Researcher: The target is a DNA-binding MarR family transcriptional regulator from Leptospiraceae: MFLLDDQIGFNLNRVALLFRRELIRCLKDFQLSPEQWQVLAMLWQKGTLSQKQIIELTLQDAPSASKMIRRMKLAGLIQIEVSKLDKRSTLISLSAKGKSLEKVLPKKILLHFDPILSTMPEKNRKTFLILLKQFRMVFGDEVKR

The starting design is an 85-residue minibinder: MSEEKKKKLEKLKKKLEKLFDEFEEAADAYLKARRKGGKGLEKVRKMLKELYKDFDEGIKESKDFKELRDIFEVFRIAVKDILKQ

Modelled complex:
């Protein structure tokens, strides 16, 4: 008998949607989408990102990523530059406001998710993360970190 | 930028650095208190209420420095969010 609850695809998608819903709640007061949060987190790590790298990170289509980037600039989170030598290149970096969020958002994420994730034993959380990373490779994910 | 404005900016930057340290301490204390079943939460909430007032004051004092004001606002939001818990 085919049972949805036994399907990897159903469970993976459902967990992703539940997590996304919770992340939206967490980010509400900062007026950030999950994708904007991902871009900021990667910028804290990398310093700059191209639009191509943002698309690879968020898995958005190009028009959606472009709209999001423009909104992040208007919100004062990032700076955008177009290379005069390579007009195909859009380079994104952090504003002072975007840099300051590194001192706030990770703590807020931790505070929000700690009581939720702590209901699962730490060993199980670590194993789950390892399996999730392996599963990304199964689908050919090109984002290495 | 005038010398007076530069001096005000540096004073506000020092204030922000001090308040950030206090925020880190309060946020860490909040996590610790929550893991202990709420023991000590009243004291941490008092710290956070004082921080809220201090960040709010920083917003008012930094009206002429948009980027700095925005940073004060980020922390005020963060403190308010913890207090809602």
């Amino acid at each position: 008998m085919f049972l949805l609850d036994d399907q990897i695809g159903f469970n993976l998608n459902r967990v992703a949607l539940l997590f996304r819903r919770e992340l939206i709640r967490c980010l509400k007061d900062f007026q950030l989408s999950p994708e904007q949060w991902q871009v900021l987190a990667m910028l804290w790590q990398k310093g700059t990102l191209s639009q191509k790298q943002i698309i690879e990170l968020t898995l958005q289509d190009a028009p959606s990523a472009s709209k999001m980037i423009r909104r992040m600039k208007l919100a004062g989170l990032i700076q955008i530059e177009v290379s005069k030598l390579d007009k195909r290149s859009t380079l994104i970096s952090l504003s002072a406001k975007g840099k300051s969020l590194e001192k706030v958002l990770p703590k807020k994420i931790l505070l929000h998710f700690d009581p939720i994730l702590s209901t699962m034993p730490e060993k199980n959380r670590k194993t789950f993360l390892i399996l999730l990373k392996q599963f990304r490779m199964v689908f050919g994910d090109e984002v290495k970190r | 930028m005038s010398e007076e404005k530069k001096k005000k900016l540096e004073k506000l930057k020092k204030k922000l650095e001090k308040l950030f340290d206090e925020f880190e301490e309060a946020a860490d204390a909040y996590l610790k208190a929550r893991r202990k079943g709420g023991k000590g939460l009243e004291k941490v909430r008092k710290m956070l209420k004082e921080l809220y007032k201090d960040f709010d004051e920083g917003i008012k004092e930094s009206k002429d420095f948009k980027e700095l004001r925005d940073i004060f606002e980020v922390f005020r939001i963060a403190v308010k969010d913890i207090l809602k818990q």

Where do they meet?

Modeller: Binder helices 1 and 3 lie across a helical patch comprising target Asp29, Phe30 and the stretch from Ala96 to Pro115. There the target mixes hydrophobic Leu101, Val104, Leu110 and Leu111 with charged Lys97, Lys103, Lys107, Lys108 and Asp114. All structures and outcomes here are computed predictions, untested by experiment.

Researcher: Each trial edits the parent, meaning the best binder so far. Is binding gained or reduced with Phe20→Met + Arg35→Leu + Lys84→Thr?

Modeller: Neither; predicted binding is about unchanged, so the parent stays. Packing against target Lys103 disappears, as do salt bridges to target Asp114 and Asp29. The binder also docks differently, so this says little about their value in the original arrangement.

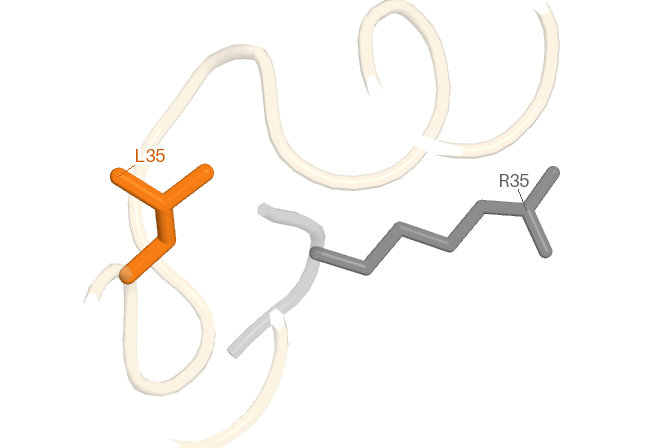
Arg35→Leu, with the parent laid onto the new pose, has the old side chain in gray and the new in orange; target residues, blue in close-ups, are too distant to appear. Here and below, any dashes link polar atoms that lie close in one sampled model; the description keeps to bonds found in a majority of the models.

Researcher: Does Leu31→Phe + Arg35→Lys + Glu67→Gly sacrifice binding strength?

Modeller: Yes, predicted strength falls. In the parent, these positions meet target Leu110 and Leu111, Asp114, and Ala96, respectively. The variant cannot be placed reliably, so crowding by phenylalanine or helix loosening by glycine are only possibilities.

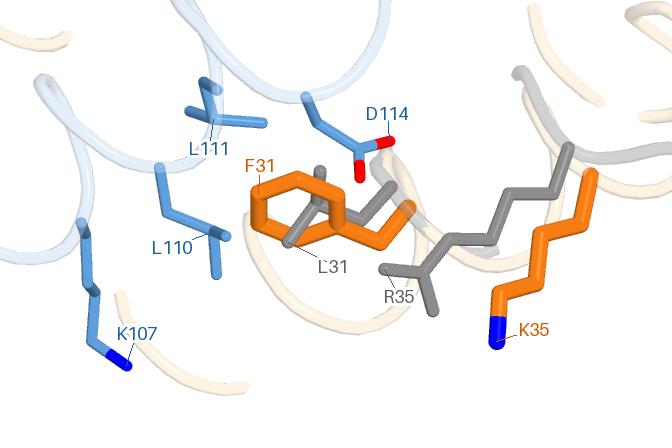
Leu31→Phe and Arg35→Lys, laid onto the parent's pose, beside target Lys107, Leu110, Leu111 and Asp114.

Researcher: Phe20→Glu: good idea or bad idea for binding?

Modeller: Good idea; predicted affinity rises sharply, and this becomes the parent. Phenylalanine merely rests against target Lys103, whereas glutamate keeps that packing and adds a salt bridge. Binder Glu24 also settles against this lysine. Charge pairing probably explains the gain from this lone edit.

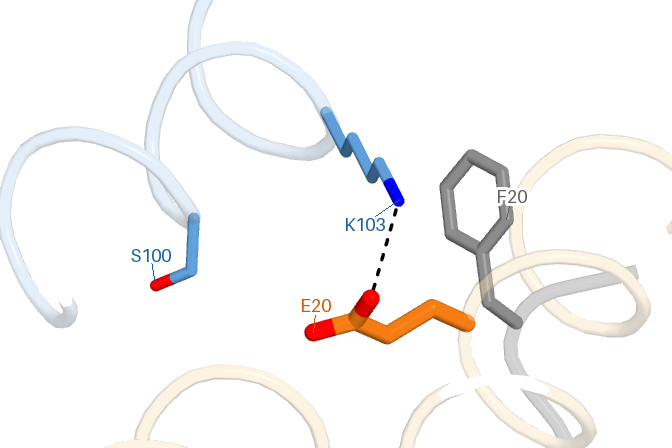
Phe20→Glu beside target Ser100 and Lys103.

Researcher: Is binding gained or reduced with Ala27→Val + Arg34→Leu + Val74→Ile?

Modeller: Greatly reduced, in the prediction. In the parent, binder Ala27 touches target Lys107, and binder Val74 touches target Lys97 and Leu101. Binder Arg34 hydrogen-bonds to the target's Leu111 backbone and pairs with its Asp114. A leucine side chain can do neither, and valine suits helices less than alanine, but without a dependable pose the cause stays open.

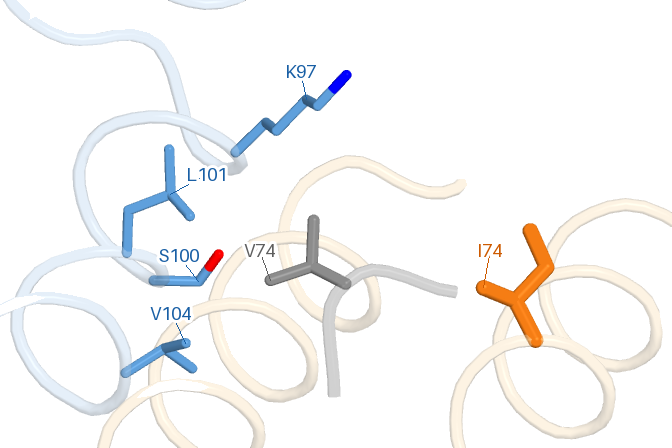
Val74→Ile, laid onto the parent's pose, among target Lys97, Ser100, Leu101 and Val104.

Researcher: Does Val74→Ile + Asp81→Ser sacrifice binding strength?

Modeller: No, modelled strength improves, and both edits carry forward. Isoleucine reaches target Val104 as well as Lys97 and Leu101. Aspartate pairs with target Lys108 but sits near the like charge of target Asp29; serine hydrogen-bonds to both. Relieved repulsion and fuller packing are both plausible, and this trial cannot separate them.

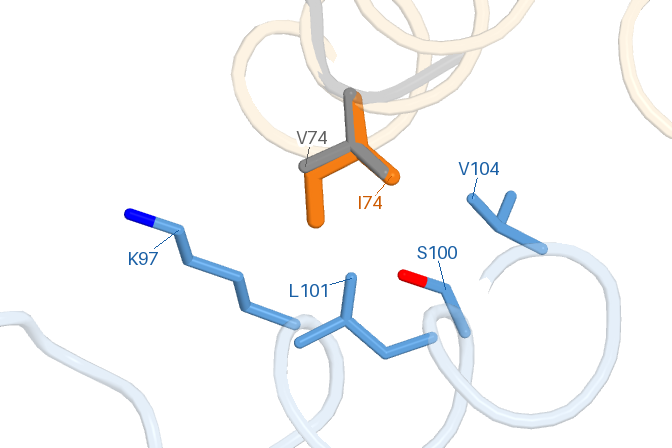
Val74→Ile among target Lys97, Ser100, Leu101 and Val104.

Researcher: Is Leu31→Tyr + Ile77→Tyr a good or bad idea?

Modeller: Bad idea; predicted binding drops steeply. The binder adopts another pose. Its position 31 leaves target Leu110, Leu111 and Asp114 and only grazes target Asp61, while position 77 trades target Asp29 and Phe30 for Gln51 and Lys52. Perhaps the original interface cannot accommodate one or both bulky rings.

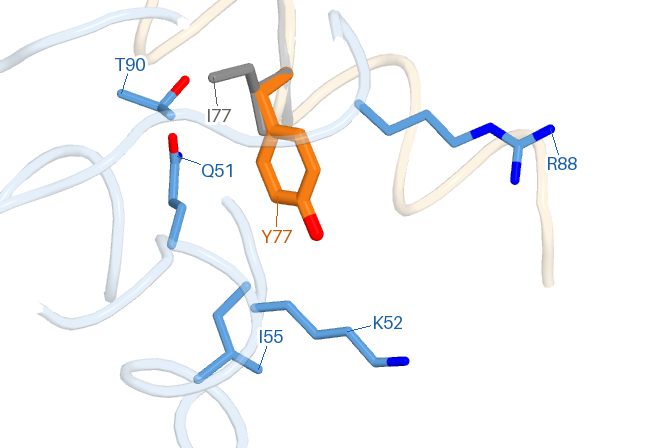
Ile77→Tyr, with the parent laid onto the new pose, near target Gln51, Lys52 and Ile55.

Researcher: Is binding gained or reduced with Arg69→Glu?

Modeller: Neither; computed binding is much the same, and the parent stays. Neither side chain at this helix 3 position keeps contact with the target, which probably explains why reversing the charge matters little.

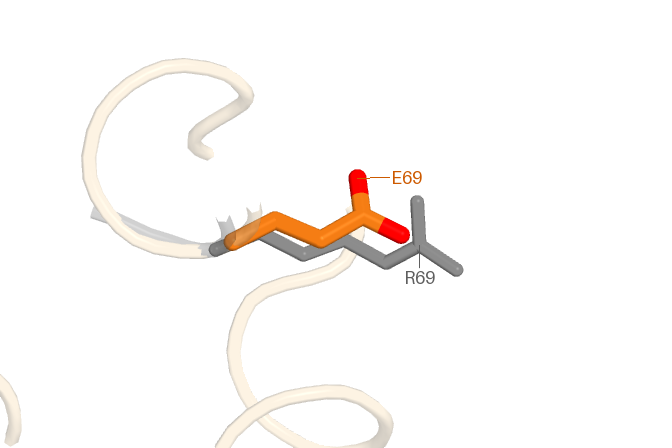
Arg69→Glu, with no target residue near enough to draw.

Researcher: Does Arg34→Asn sacrifice binding strength?

Modeller: No, predicted strength is preserved, though the edit is not kept. The shorter side chain loses the hydrogen bond to target Leu111's backbone. Meanwhile binder Gln85 bonds to that backbone and binder Phe23 meets target Lys107, possibly compensating.

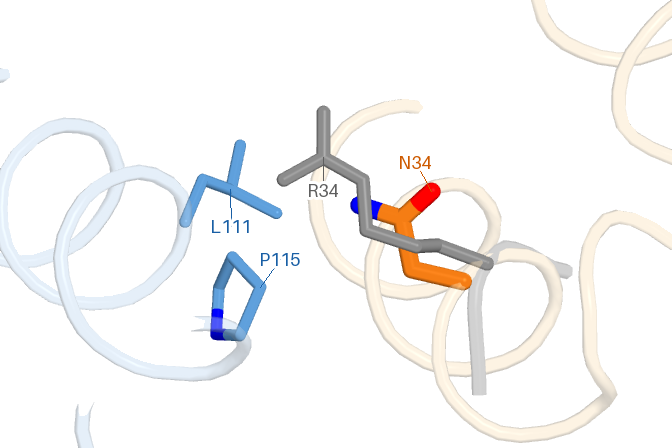
Arg34→Asn near target Leu111 and Pro115.

Researcher: Arg34→Gln + Phe65→Asn + Ile74→Val: good idea or bad?

Modeller: Good idea; expected affinity rises, making this the parent. Glutamine keeps the bond to target Leu111's backbone and adds packing against target Pro115. Binder position 65, in a loop, makes no lasting contact either way, and valine touches the same target residues as isoleucine. Elsewhere, binder Asp70 meets target Lys97, while binder Ser81 gains contact with target Phe30 and a backbone hydrogen bond with target Lys108. The fit may be closer overall, but no single edit can take the credit.

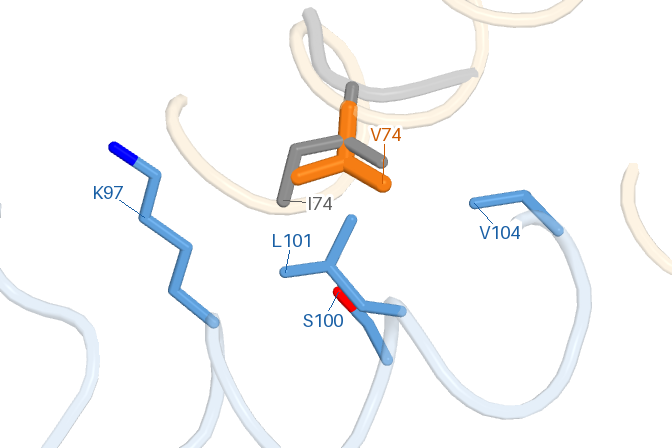
Ile74→Val among target Lys97, Ser100, Leu101 and Val104.

Researcher: Is binding gained or reduced with Gln34→Phe + Ile82→Tyr?

Modeller: Predicted binding is much reduced. Both rings touch target Leu111, and phenylalanine still meets target Pro115, but glutamine's hydrogen bond is gone. The binder shifts, separating its Ala27, Leu31 and Val74 from target Lys107, Asp114 and Val104, respectively. Added bulk may be levering the helices out of place.

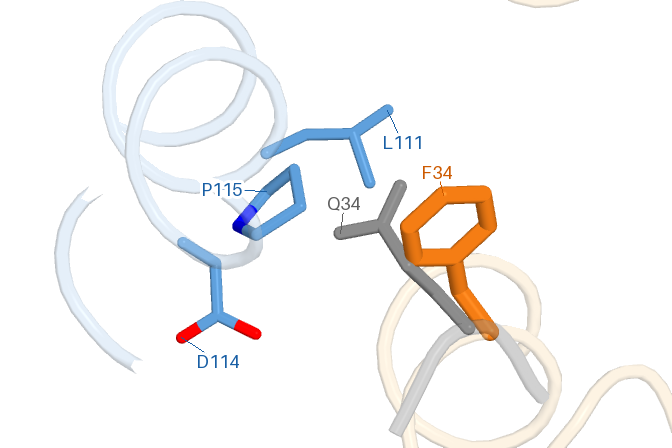
Gln34→Phe beside target Leu111, Asp114 and Pro115.

Researcher: Does Glu20→Asn + Gln34→Arg sacrifice binding strength?

Modeller: Yes, modelled strength declines. Neutral asparagine loses the salt bridge and scarcely reaches target Lys103, while arginine retains glutamine's contacts with target Leu111 and Pro115. Binder Ser81 also leaves target Phe30, and binder Gln85 loses its bond to target Lys108. The missing charge pair is a likely contributor, though it is not isolated here.

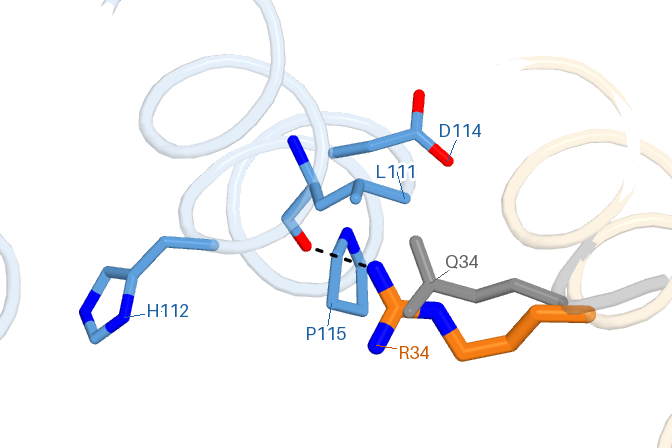
Gln34→Arg beside target Leu111, His112, Asp114 and Pro115.

Researcher: Is Asp28→Ser + Asp70→Glu a good or bad idea?

Modeller: Bad idea; computed binding drops. Serine gives up the salt bridge to target Lys107, while glutamate lies against target Lys97 just as aspartate does. Binder Glu24 comes to rest on target Lys107, apparently without making up for the lost pairing.

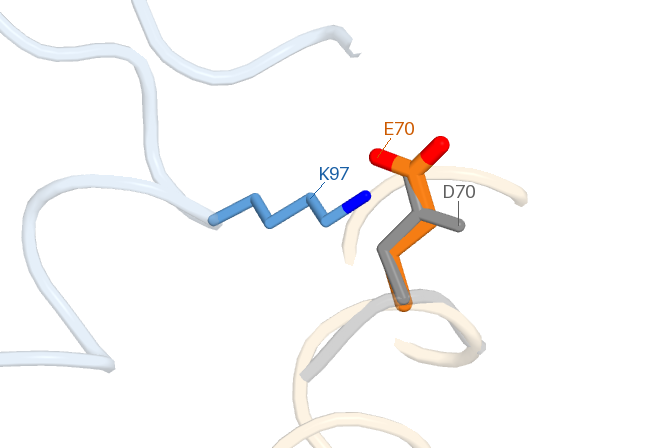
Asp70→Glu beside target Lys97.

Researcher: Is binding gained or reduced with Lys84→Tyr + Gln85→Glu?

Modeller: Neither; predicted binding holds about steady, so the parent stays. Tyrosine forfeits the salt bridge to target Asp29. At the binder's tip, glutamate turns a hydrogen bond with target Lys108 into a salt bridge and exchanges target Leu111 for His112. The gains and losses may cancel.

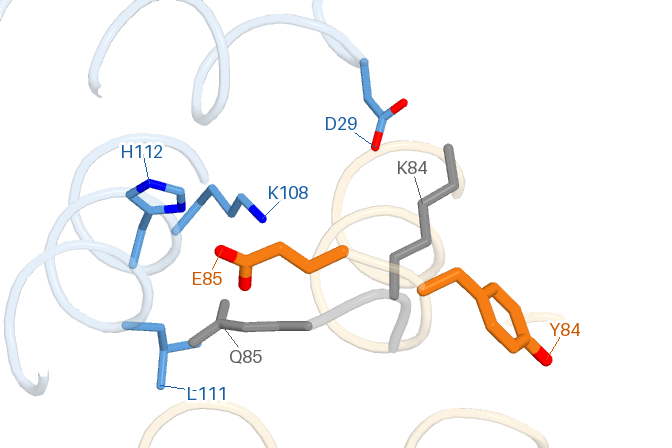
Gln85→Glu and Lys84→Tyr near target Asp29, Lys108, Leu111 and His112.

Researcher: Does Arg35→His sacrifice binding strength?

Modeller: Yes, the prediction is weaker binding. Arginine packs against target Asp114 and forms a salt bridge; histidine, shorter and mostly neutral, offers only a hydrogen bond. Binder Gln34 also bonds to that aspartate but leaves target Pro115. In this pose, a long, positive side chain seems the better partner.

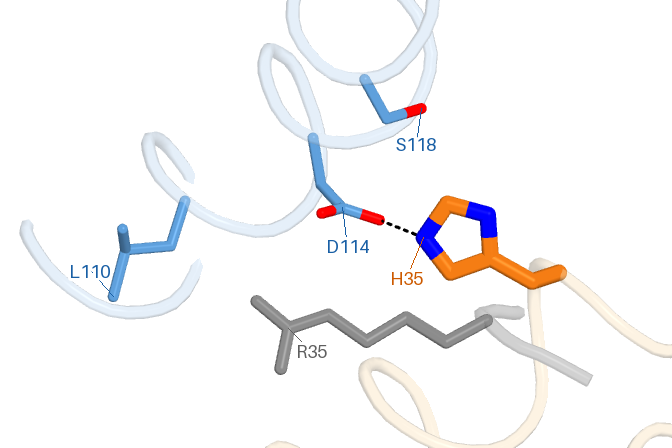
Arg35→His near target Leu110, Asp114 and Ser118.

Researcher: Ala27→Phe + Asp70→Gln + Phe75→Trp: good idea or bad?

Modeller: Bad idea; expected affinity falls. The new phenylalanine reaches target Leu111 as well as Lys107, glutamine slips almost clear of target Lys97, and tryptophan keeps the contacts with target Lys103 and Val104. Binder Glu24 replaces binder Asp28 as the salt-bridge partner of target Lys107, while binder Leu31 and Val74 lose target Leu110 and Val104, respectively. The larger rings may disturb their neighbours' packing.

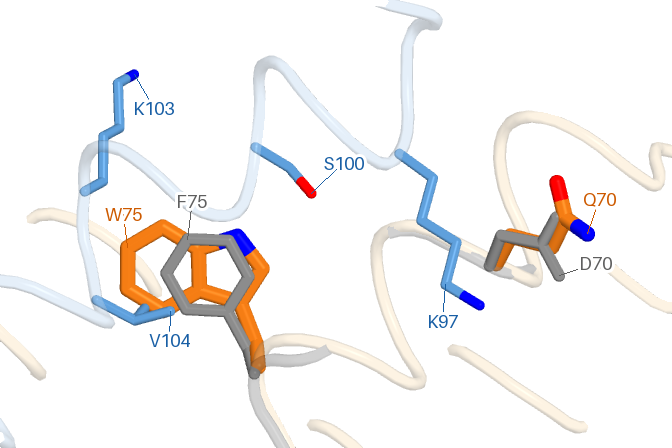
Phe75→Trp and Asp70→Gln near target Lys97, Ser100, Lys103 and Val104.

Researcher: Is binding gained or reduced with Asp28→Ser + Arg35→His + Ala78→Arg?

Modeller: Heavily reduced, by the prediction. The parent's Asp28 and Arg35 pair with target Lys107 and Asp114, and its Ala78 nestles against target Phe30 and Val104. Removing those charges while forcing arginine into a hydrophobic spot could be costly, but the variant's placement is too uncertain to show it.

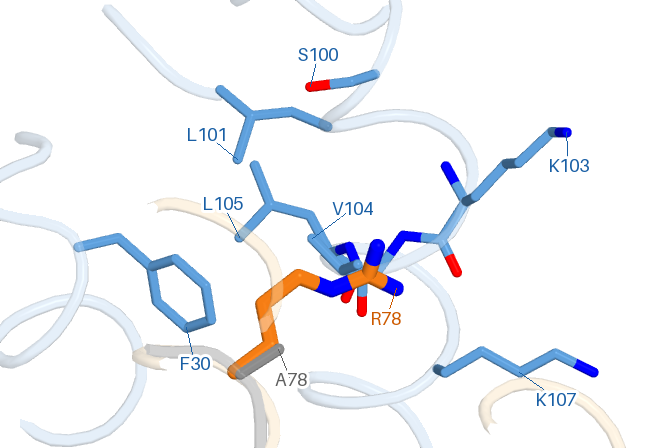
Ala78→Arg, laid onto the parent's pose, near target Phe30, Leu101, Val104 and Leu105.

Researcher: Does Val74→Phe sacrifice binding strength?

Modeller: Yes, a great deal of predicted strength is lost. The ring still touches target Lys97 and Leu101 but misses target Val104, as do binder Phe23 and Ala78 now. Binder Ile71 trades target Ala96 for Lys97. Since valine and isoleucine both fit here, phenylalanine is probably too large and props the surfaces apart.

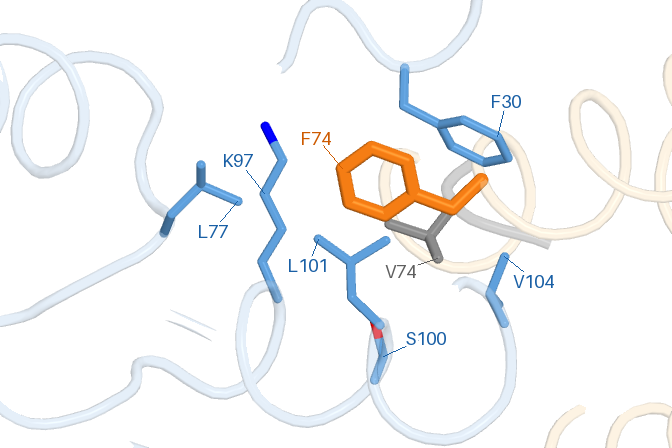
Val74→Phe among target Phe30, Lys97, Leu101 and Val104.

Researcher: Which design ranks highest overall?

Modeller: The one carrying Phe20→Glu + Arg34→Gln + Phe65→Asn + Asp81→Ser, which has a confidently modelled interface and is predicted to bind far better than the start: MSEEKKKKLEKLKKKLEKLEDEFEEAADAYLKAQRKGGKGLEKVRKMLKELYKDFDEGIKESKDNKELRDIFEVFRIAVKSILKQ

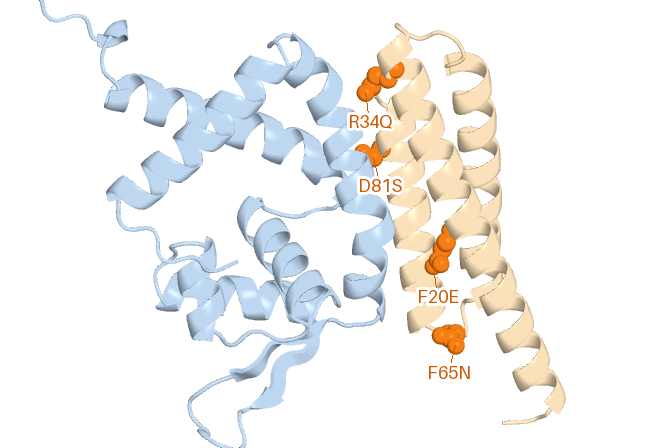
The whole complex, with the target pale blue, the binder pale orange and side chains that differ from the start as orange spheres.

Researcher: What does this target want from a binder?

Modeller: The predictions favor matched charges around a snug hydrophobic centre. The clearest case is binder Glu20 opposite target Lys103. Binder Arg35 suits target Asp114, and binder Asp28 appears to suit target Lys107, though that evidence comes from combined edits. With the same caution, neutral hydrogen bonders look useful: binder Ser81 between target Asp29 and Lys108, and binder Gln34 at target Leu111's backbone.

In the centre, they favor valine or isoleucine at binder position 74, against target Leu101 and Val104. The best design also retains its Ala27, Leu31, Phe75, Ile77, Ala78 and Ile82, covering the surface around target Phe30, Val104 and Leu111. Avoid stripping the charges facing target Lys103, Lys107 and Asp114, and avoid extra bulk in the centre: phenylalanine at binder position 74 alone sharply lowers predicted binding, and every combination that enlarges those retained residues also ranks lower.